Recognition of a Cyanobacterial Iron Transport Protein by an Antibody Fv

A glutamate on a helix of Fe2+ transport system protein A, from Cyanophyceae, faces two arginines of an antibody Fv. Around it lie other charged residues, a partly nonpolar helix, and a strand and loop that present phenylalanine, proline and isoleucine.

Target sequence: MNALSQVAIGQTQIVARLNTKEAIVRRKLMALGITPGSNLTVEQRFPSYIVKVGHTRAALDRELAASIFVQ

Starting Fv: VH: QVQLKQSGAELVRPGASVKLSCKASGYSFILHRINWLKKRPGQGLEWIARIYPSLGSIYYNENFKDKATLTAEKSSSNVYMQLSSLTSEDSAVYFCARIEYGYSDGKEFLEAVWGTGTTVTVSS VL: DIVMTQSQKFMSTSGGDRVSITCKTSQNIGYVLAWFQQKPGQSPKLLIYSASNRHTGVSDRFTGSGSGTEFIFTISYAQSEDLADYFCHQLYSESPTFGAGTKLELK

The two are predicted to dock like this:
């Protein structure tokens, strides 16, 4: 289980866990399609995270990205 | 429409503390980072710290970690910065700001929303 | 911290001329640089981000260029409403820094 800061750029990962108990943060991630079992690809970490989930892309700041773990 | 309204000017004595407020409106407040910055005449803005209210994450500029303390009150959409042990060097205009990247229409873009600024004057 | 240097603190215009402001950085920041305009008593306004991208609604008279350690902000045809302070800002590091600003004044 790896943080998004540690994964290879461009490789598809499977979301393993959302490391936050805040319901509003979990709902924000869910609205972006980021839930356990989802495919996620980090395309950029800098100047923000750009992640691809399904056929959509989203920008995540570092704090929000830190709540996402993949396997 | 995102807005950041800051508290009014402060006149304080050396050695005192002051607590500045920044009230967000336009929603998504707790899902966005809020920065605090210091502006003195003839100098560039200095980044003090940022807070992500819903995650409770706070990051301080090392030069300000003994000067500034950030807190948030999520129910009222307020972020606070307390400045302690004030000296004349703390006299400045202080801004809160939301400066962040977004992604839309296949492009990354930057958004910036600045507070109205709070002038702090430390006088003997 | 990444030092942002704007060597000219003041610049003058008689109107209609081209004005250029340079921002130099103490290390390579790629293109992760923004330009802000600030008028007296007002909050800063974003003009340019990522070195050369104009923010929505910003006049095409404002352009930015450069990468790495040297960046240039240009007003192609200066007007009276452009009299303001202009400063660069880097978002490359976890500790964002700013230039000291260049004040554009009427000659």
């Amino acid at each position: 289980m790896n943080a998004l800061s540690q994964v290879a750029i461009g490789q598809t990962q499977i979301v393993a866990r959302l490391n936050t108990k805040e319901a509003i943060v979990r709902r924000k991630l869910m609205a972006l399609g980021i839930t356990p079992g989802s495919n996620l690809t980090v395309e950029q970490r800098f100047p923000s995270y750009i992640v691809k989930v399904g056929h959509t892309r989203a920008a995540l700041d570092r704090e929000l990205a830190a709540s996402i773990f993949v396997q | 429409q995102v807005q950041l309204k800051q508290s009014g000017a402060e006149l304080v004595r050396p050695g005192a503390s002051v607590k500045l407020s920044c009230k967000a409106s336009g929603y998504s407040f707790i899902l966005h980072r809020i920065n605090w910055l210091k502006k003195r005449p003839g100098q560039g803005l200095e980044w003090i710290a940022r807070i992500y209210p819903s995650l409770g994450s706070i990051y301080y500029n090392e030069n300000f970690k003994d000067k500034a303390t950030l807190t948030a009150e999520k129910s009222s959409s307020n972020v606070y910065m307390q400045l302690s042990s004030l000296t004349s060097e703390d006299s400045a205009v202080y801004f809160c700001a939301r400066i962040e990247y977004g992604y839309s229409d296949g492009k990354e873009f930057l958004e910036a929303v600045w507070g109205t600024g709070t002038t702090v004057t430390v006088s003997s | 911290d990444i030092v942002m240097t704007q060597s000219q603190k003041f610049m003058s215009t008689s109107g209609g001329d081209r004005v250029s402001i340079t921002c130099k950085t103490s290390q390579n920041i790629g293109y992760v640089l923004a330009w802000f305009q600030q008028k007296p008593g007002q909050s800063p306004k974003l003009l340019i981000y990522s070195a050369s991208n104009r923010h929505t609604g910003v006049s095409d008279r404002f352009t930015g260029s450069g990468s790495g350690t040297e960046f240039i902000f240009t007003i192609s045809y200066a007007q009276s409403e452009d009299l303001a302070d202009y400063f660069c800002h880097q978002l490359y590091s976890e500790s964002p820094t700013f230039g000291a600003g260049t004040k554009l004044e009427l000659k």

All structures and binding outcomes here are computed, and none is measured. Numbering runs sequentially along each chain and follows no antibody scheme.

The glutamate is target E63, and its partners are heavy-chain R33 and R50. Heavy-chain CDR-H1 also lies against the target helix bearing I24, V25 and K28, while CDR-H3 covers target P47, S48, I50 and R57 to A59. The light chain reaches target F46 and R62. Each mutant is made from, and compared with, the reference, meaning the best design so far.

With the starting Fv as the baseline, heavy-chain L31R + heavy-chain R50S + light-chain Y92Q is predicted to lower affinity sharply. In the reference, L31 rests on target I24, V25 and K28, R50 forms a salt bridge with target E63, and Y92 lies against target F46. The mutant has no reliable modelled pose, so its contacts are unknown. Putting a positive charge near K28, removing the bridge and giving up an aromatic contact could each contribute.

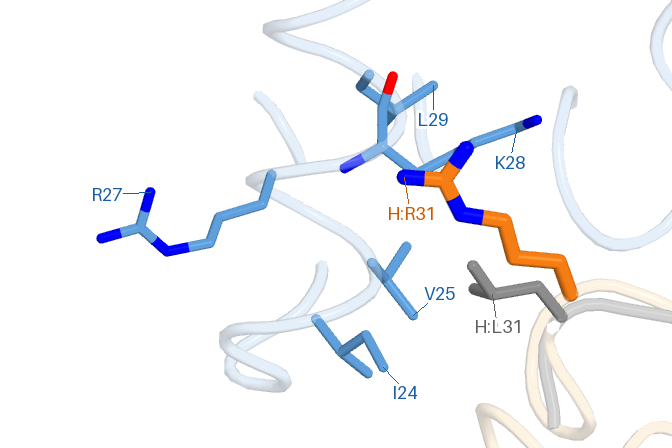
Heavy-chain L31R, laid onto the earlier design's pose near target I24, V25 and K28, with the old side chain gray, the new one orange and target residues blue. In every panel, a dashed line is a polar contact in that particular model; the text goes by what most predictions agree on, which may be fewer bonds.

For heavy-chain Y101W, the model expects binding to rise. This CDR-H3 position lies against target P47 and S48 both before and after the substitution. Aromatic rings pack well on proline, and the broader indole probably covers the same patch more fully. W101 enters the reference.

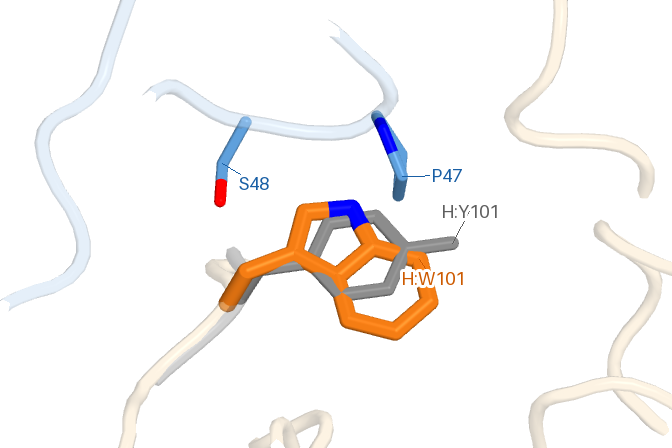
Heavy-chain Y101W beside target P47 and S48.

The computed verdict on heavy-chain E108L, also in CDR-H3, is that it stabilizes binding. The glutamate donates no protons but accepts hydrogen bonds from target Q44 and S48, while touching P47 and I50. Leucine gives up those bonds and packs against P47, S48 and I50. A likely explanation is that the bonds do not repay the cost of stripping water from a carboxylate in such nonpolar surroundings. L108 is carried forward.

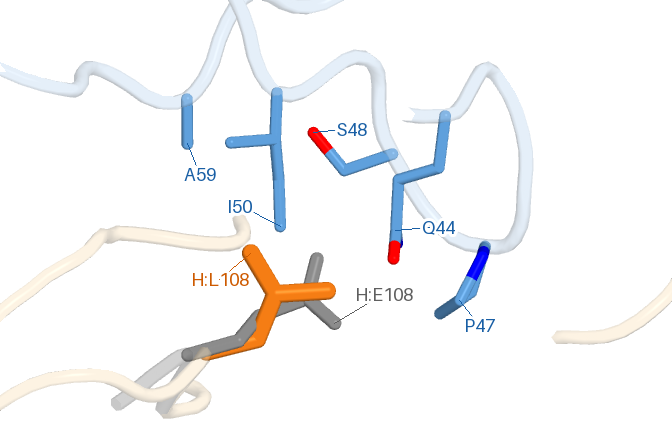
Heavy-chain E108L among target Q44, P47, S48 and I50.

Against this reference, heavy-chain L55K + Y103M + L108Q is predicted to reduce affinity greatly. The substitutions remove a CDR-H2 leucine from target V25 and E63, a CDR-H3 ring from target I50 and R57 to A59, and the leucine from the P47 patch. The model cannot place the mutant with confidence. Disturbed nonpolar packing is a plausible cause, but the loss cannot be assigned to any one position.

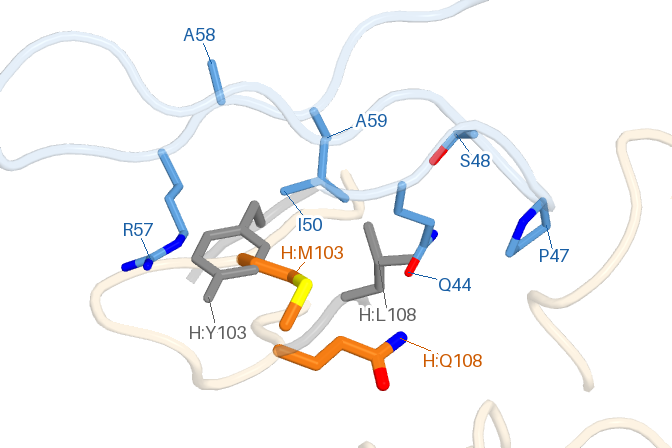
Heavy-chain Y103M and L108Q with target P47, S48, I50 and R57 to A59.

For heavy-chain I34M + G56S + L108E, the model expects binding to fall. Positions 34 and 56 make no lasting contact with the target in either form. The restored glutamate recovers its hydrogen bonds to target Q44 and S48, while heavy-chain framework residue K74 loses a salt bridge to target E22. The result agrees with the earlier preference for leucine at 108, although the other substitutions may share in it.

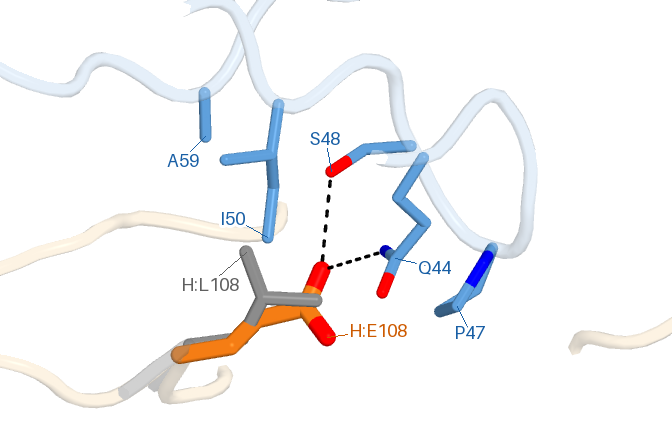
Heavy-chain L108E near target Q44, P47, S48 and I50.

Heavy-chain S104A is computed to be about neutral for binding. Neither serine nor alanine at this CDR-H3 position stays in contact with the target, so the hydroxyl appears dispensable. The reference keeps its serine.

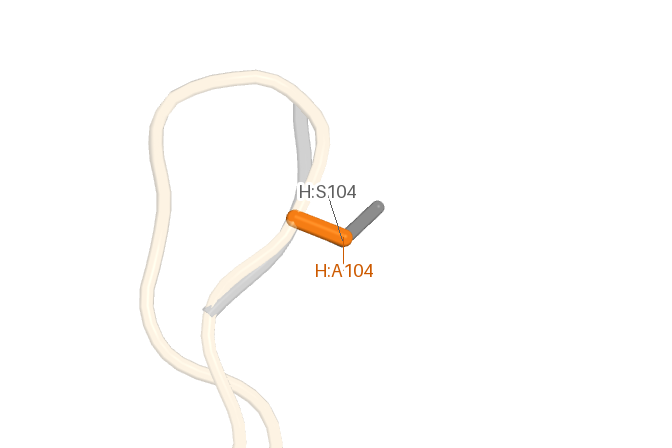
Heavy-chain S104A, with no target residue close enough to be drawn.

Relative to the reference, heavy-chain Y103L + light-chain V32F + light-chain E94Y lowers predicted affinity by a large margin. Leucine at 103 still meets target I50, R57 and A58 but no longer A59. Phenylalanine at 32 touches target F46 and P47, as valine does. Tyrosine at 94, in CDR-L3, stays against target R62 but cannot form the glutamate's salt bridge, and heavy-chain L31 loses a backbone hydrogen bond to target K28. The lost charge pair and the reduced coverage at 103 are reasonable suspects, though neither is tested alone.

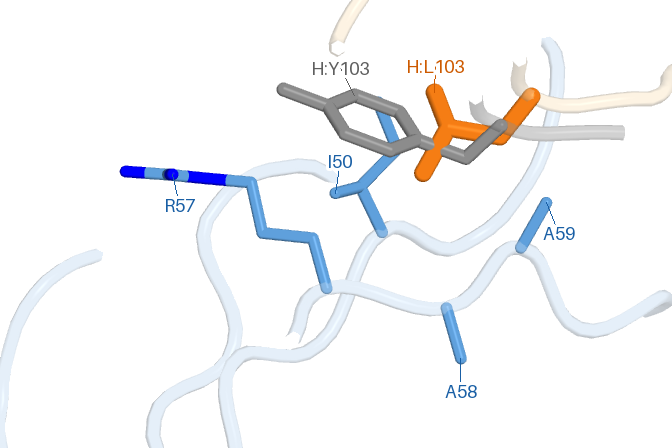
Heavy-chain Y103L against target I50, R57, A58 and A59.

For heavy-chain R33L + heavy-chain Y52K + light-chain Y92H, the model expects binding to fall steeply. Leucine at 33 still touches target D61 and E63 but forfeits the salt bridge to E63. Lysine at 52 keeps the tyrosine's neighbours, reaches target L64 and gains a salt bridge to D61, while histidine at 92 remains on target F46. The bond from heavy-chain L31 to target K28 again disappears. The new charge pair does not rescue the combination, perhaps because a nonpolar leucine now crowds the acidic residues where arginine balanced them.

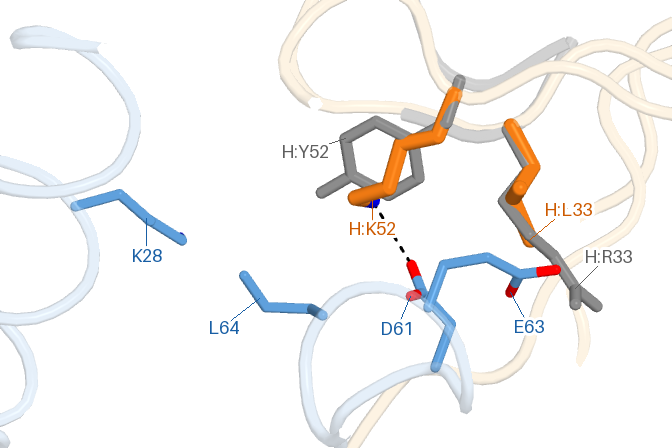
Heavy-chain R33L and Y52K around target D61, E63 and L64.

The predicted effect of heavy-chain I30L + heavy-chain S54G + light-chain G30R is to stabilize binding. Leucine at 30 keeps the contact with target I24 and extends to E22. Serine at 54 only grazes the target, whereas glycine makes a hydrogen bond between its backbone and that of E22, possibly because CDR-H2 can approach more closely without the side chain. The light-chain arginine just brushes target F46.

Nearby, heavy-chain R50, L55 and K74 gain packing against target E63, T20 and E22 respectively, while heavy-chain L31 loses its bond to target K28 and heavy-chain Y103 its contact with target A58. That K28 bond is evidently not essential. All three substitutions join the reference, and the credit belongs to them as a group.

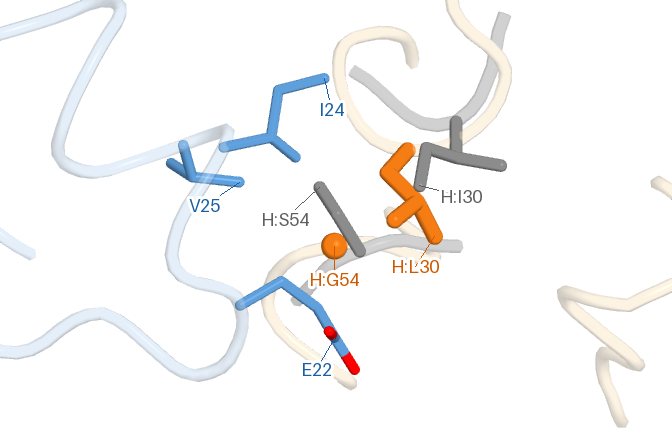
Heavy-chain I30L and S54G beside target E22, I24 and V25.

Taking the updated reference as the baseline, heavy-chain E100G is predicted to lower affinity. This CDR-H3 glutamate lies near the like charge of target D61 in the starting Fv, but in the reference it has no steady target contact, and nor does its replacement. Heavy-chain R33 gains a salt bridge to D61 and Y52 reaches target L64. However, heavy-chain G54 loses its bond to target E22, and R50 and L55 lose packing on target E63 and V25. The effect seems indirect, perhaps arising from a more flexible loop that lets the interface shift.

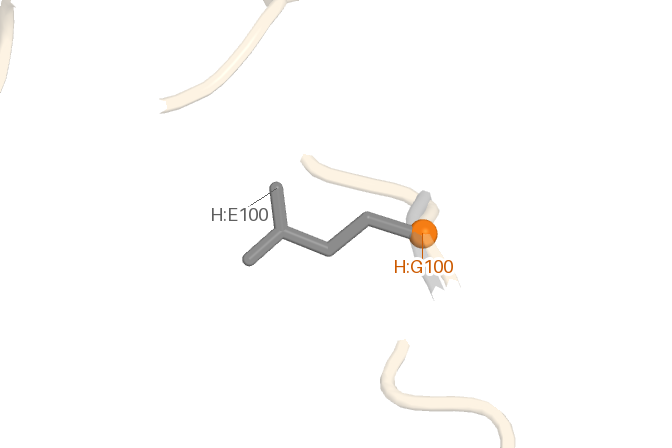
Heavy-chain E100G, with no target residue near enough to be shown.

For heavy-chain G102K, the model expects binding to hold. Glycine and lysine alike only skim target A59. Heavy-chain R33 gains a salt bridge to target D61, but heavy-chain E100 comes close to the same aspartate, and the attraction and repulsion may cancel. The substitution is not retained.

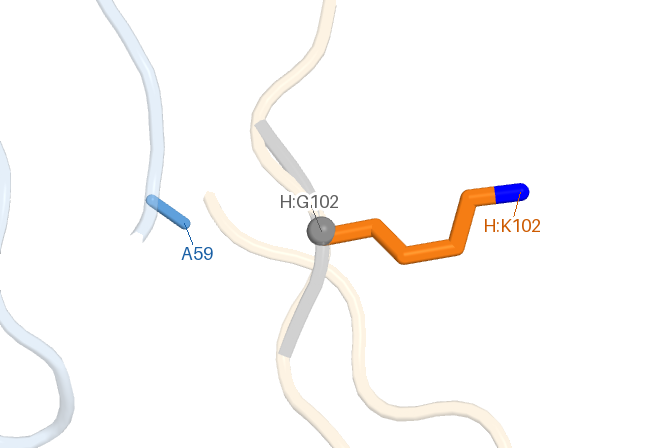
Heavy-chain G102K next to target A59.

Heavy-chain I58K + heavy-chain G102K + light-chain S95N comes out roughly neutral for predicted binding. Positions 58 and 95 stay clear of the target, and 102 again makes only glancing contact with target A59. Heavy-chain S57 and K74 lose packing on target E63 and E22 at no evident net cost. The added lysines find no acidic partner on the target, and the reference stands.

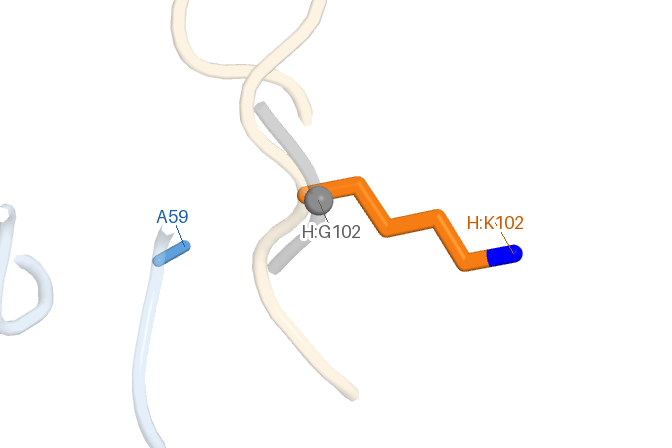
Heavy-chain G102K, as part of the combined mutant, near target A59.

Compared with the reference, heavy-chain E111N keeps predicted affinity near baseline. Neither residue at this CDR-H3 position engages the target, which probably explains why removing the charge matters so little. E111 stays.

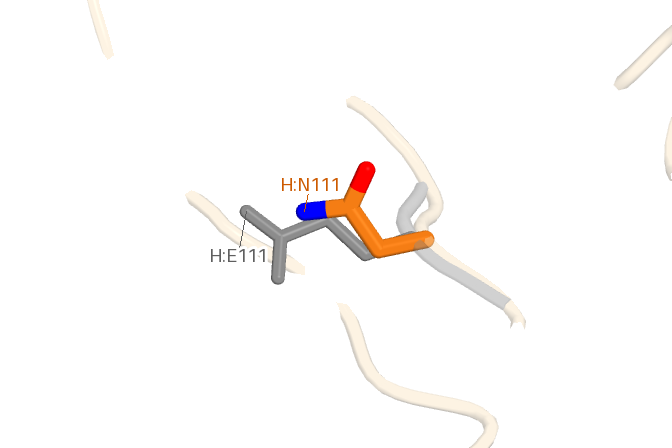
Heavy-chain E111N, with no target residue within drawing distance.

For heavy-chain Y59D, the model expects binding to drop. The CDR-H2 tyrosine lies across target R62 and E63. Aspartate forms a salt bridge with R62, but it gives up that packing and sits close to the negative charge of E63. Heavy-chain Y52 gains target L64, while G54 loses its bond to target E22 and R50 and L55 lose packing on target E63 and T20. Where opposite charges are neighbours, a neutral ring apparently serves better than an acid that attracts one and repels the other.

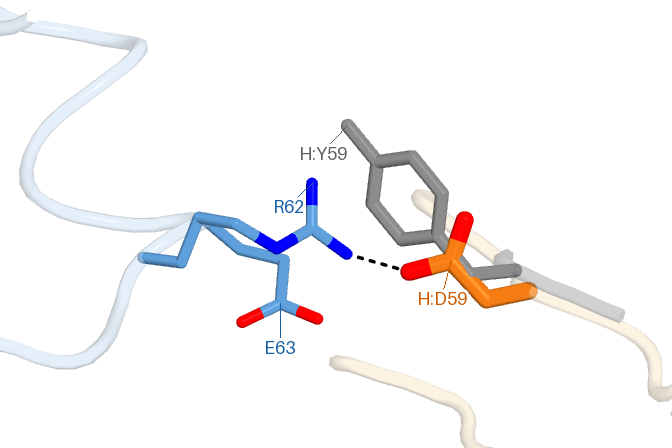
Heavy-chain Y59D facing target R62 and E63.

The computed verdict on heavy-chain R50K is that it strongly destabilizes binding. Arginine both packs against target E63 and forms a salt bridge with it, despite lying near target R62. Lysine keeps only the bridge. Heavy-chain Y52 gains a hydrogen bond to target D61, but L30 and G54 lose their contacts with target E22, and R33 its packing on D61. Charge alone thus seems insufficient, and the reach and flat guanidinium group of arginine may help seat the surrounding loops.

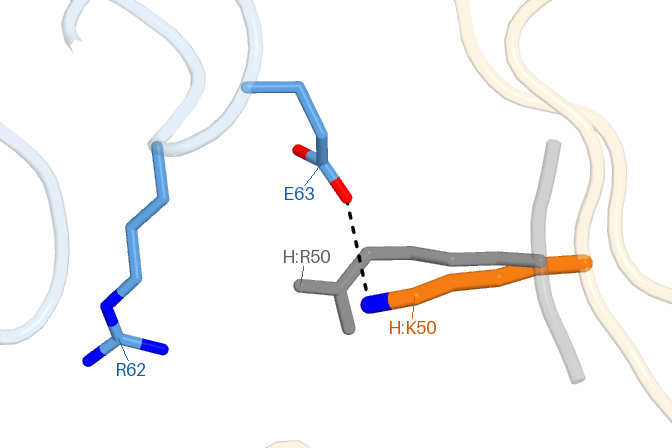
Heavy-chain R50K with target R62 and E63.

With the reference as the baseline, light-chain V32Y leaves predicted affinity about the same. Either side chain at this CDR-L1 position rests on target P47, and heavy-chain L108 loses its contact with target S48 in the mutant. The ring fits but finds no new partner, and valine is kept. This tolerance hints that V32F was not the main liability in its earlier combination.

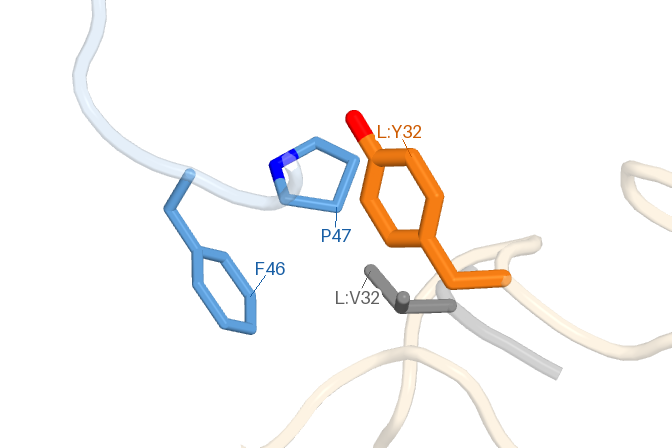
Light-chain V32Y near target F46 and P47.

The best design overall carries heavy-chain I30L + S54G + Y101W + E108L and light-chain G30R. It is predicted to bind far better than the starting Fv, and its interface is modelled with confidence.

Final Fv: VH: QVQLKQSGAELVRPGASVKLSCKASGYSFLLHRINWLKKRPGQGLEWIARIYPGLGSIYYNENFKDKATLTAEKSSSNVYMQLSSLTSEDSAVYFCARIEWGYSDGKLFLEAVWGTGTTVTVSS VL: DIVMTQSQKFMSTSGGDRVSITCKTSQNIRYVLAWFQQKPGQSPKLLIYSASNRHTGVSDRFTGSGSGTEFIFTISYAQSEDLADYFCHQLYSESPTFGAGTKLELK

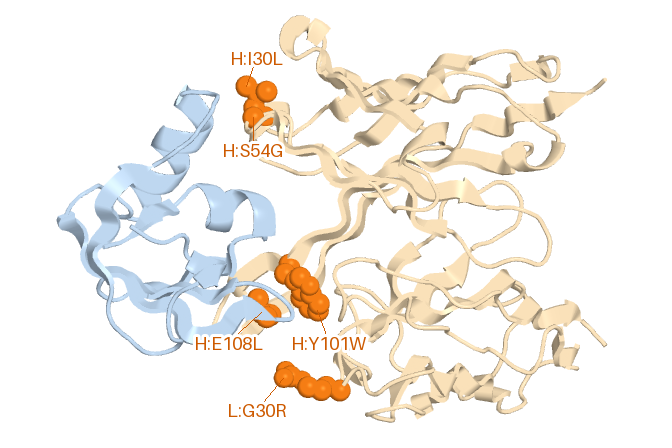
The final complex, with the target pale blue, the Fv pale orange and the side chains that differ from the start as orange spheres.

Around target D61, R62 and E63, the predictions favor arginine at heavy-chain 50, where even lysine is a poor substitute, and tyrosine over aspartate at heavy-chain 59. On target P47, S48 and I50 they favor nonpolar bulk, with tryptophan at heavy-chain 101 and leucine at 108. Along target T20 to K28, the best design uses heavy-chain leucines at 30, 31 and 55 and glycine at 54. These, like heavy-chain R33, Y52 and Y103 and light-chain E94, are supported only by combined substitutions.

The predictions argue against an acid beside target E63 or on the P47 patch, against glycine at heavy-chain 100, and against trading good packing for a new salt bridge or hydrogen bond. Heavy-chain 102, 104 and 111 and light-chain 32 tolerate the single substitutions tried, but offer no predicted gain.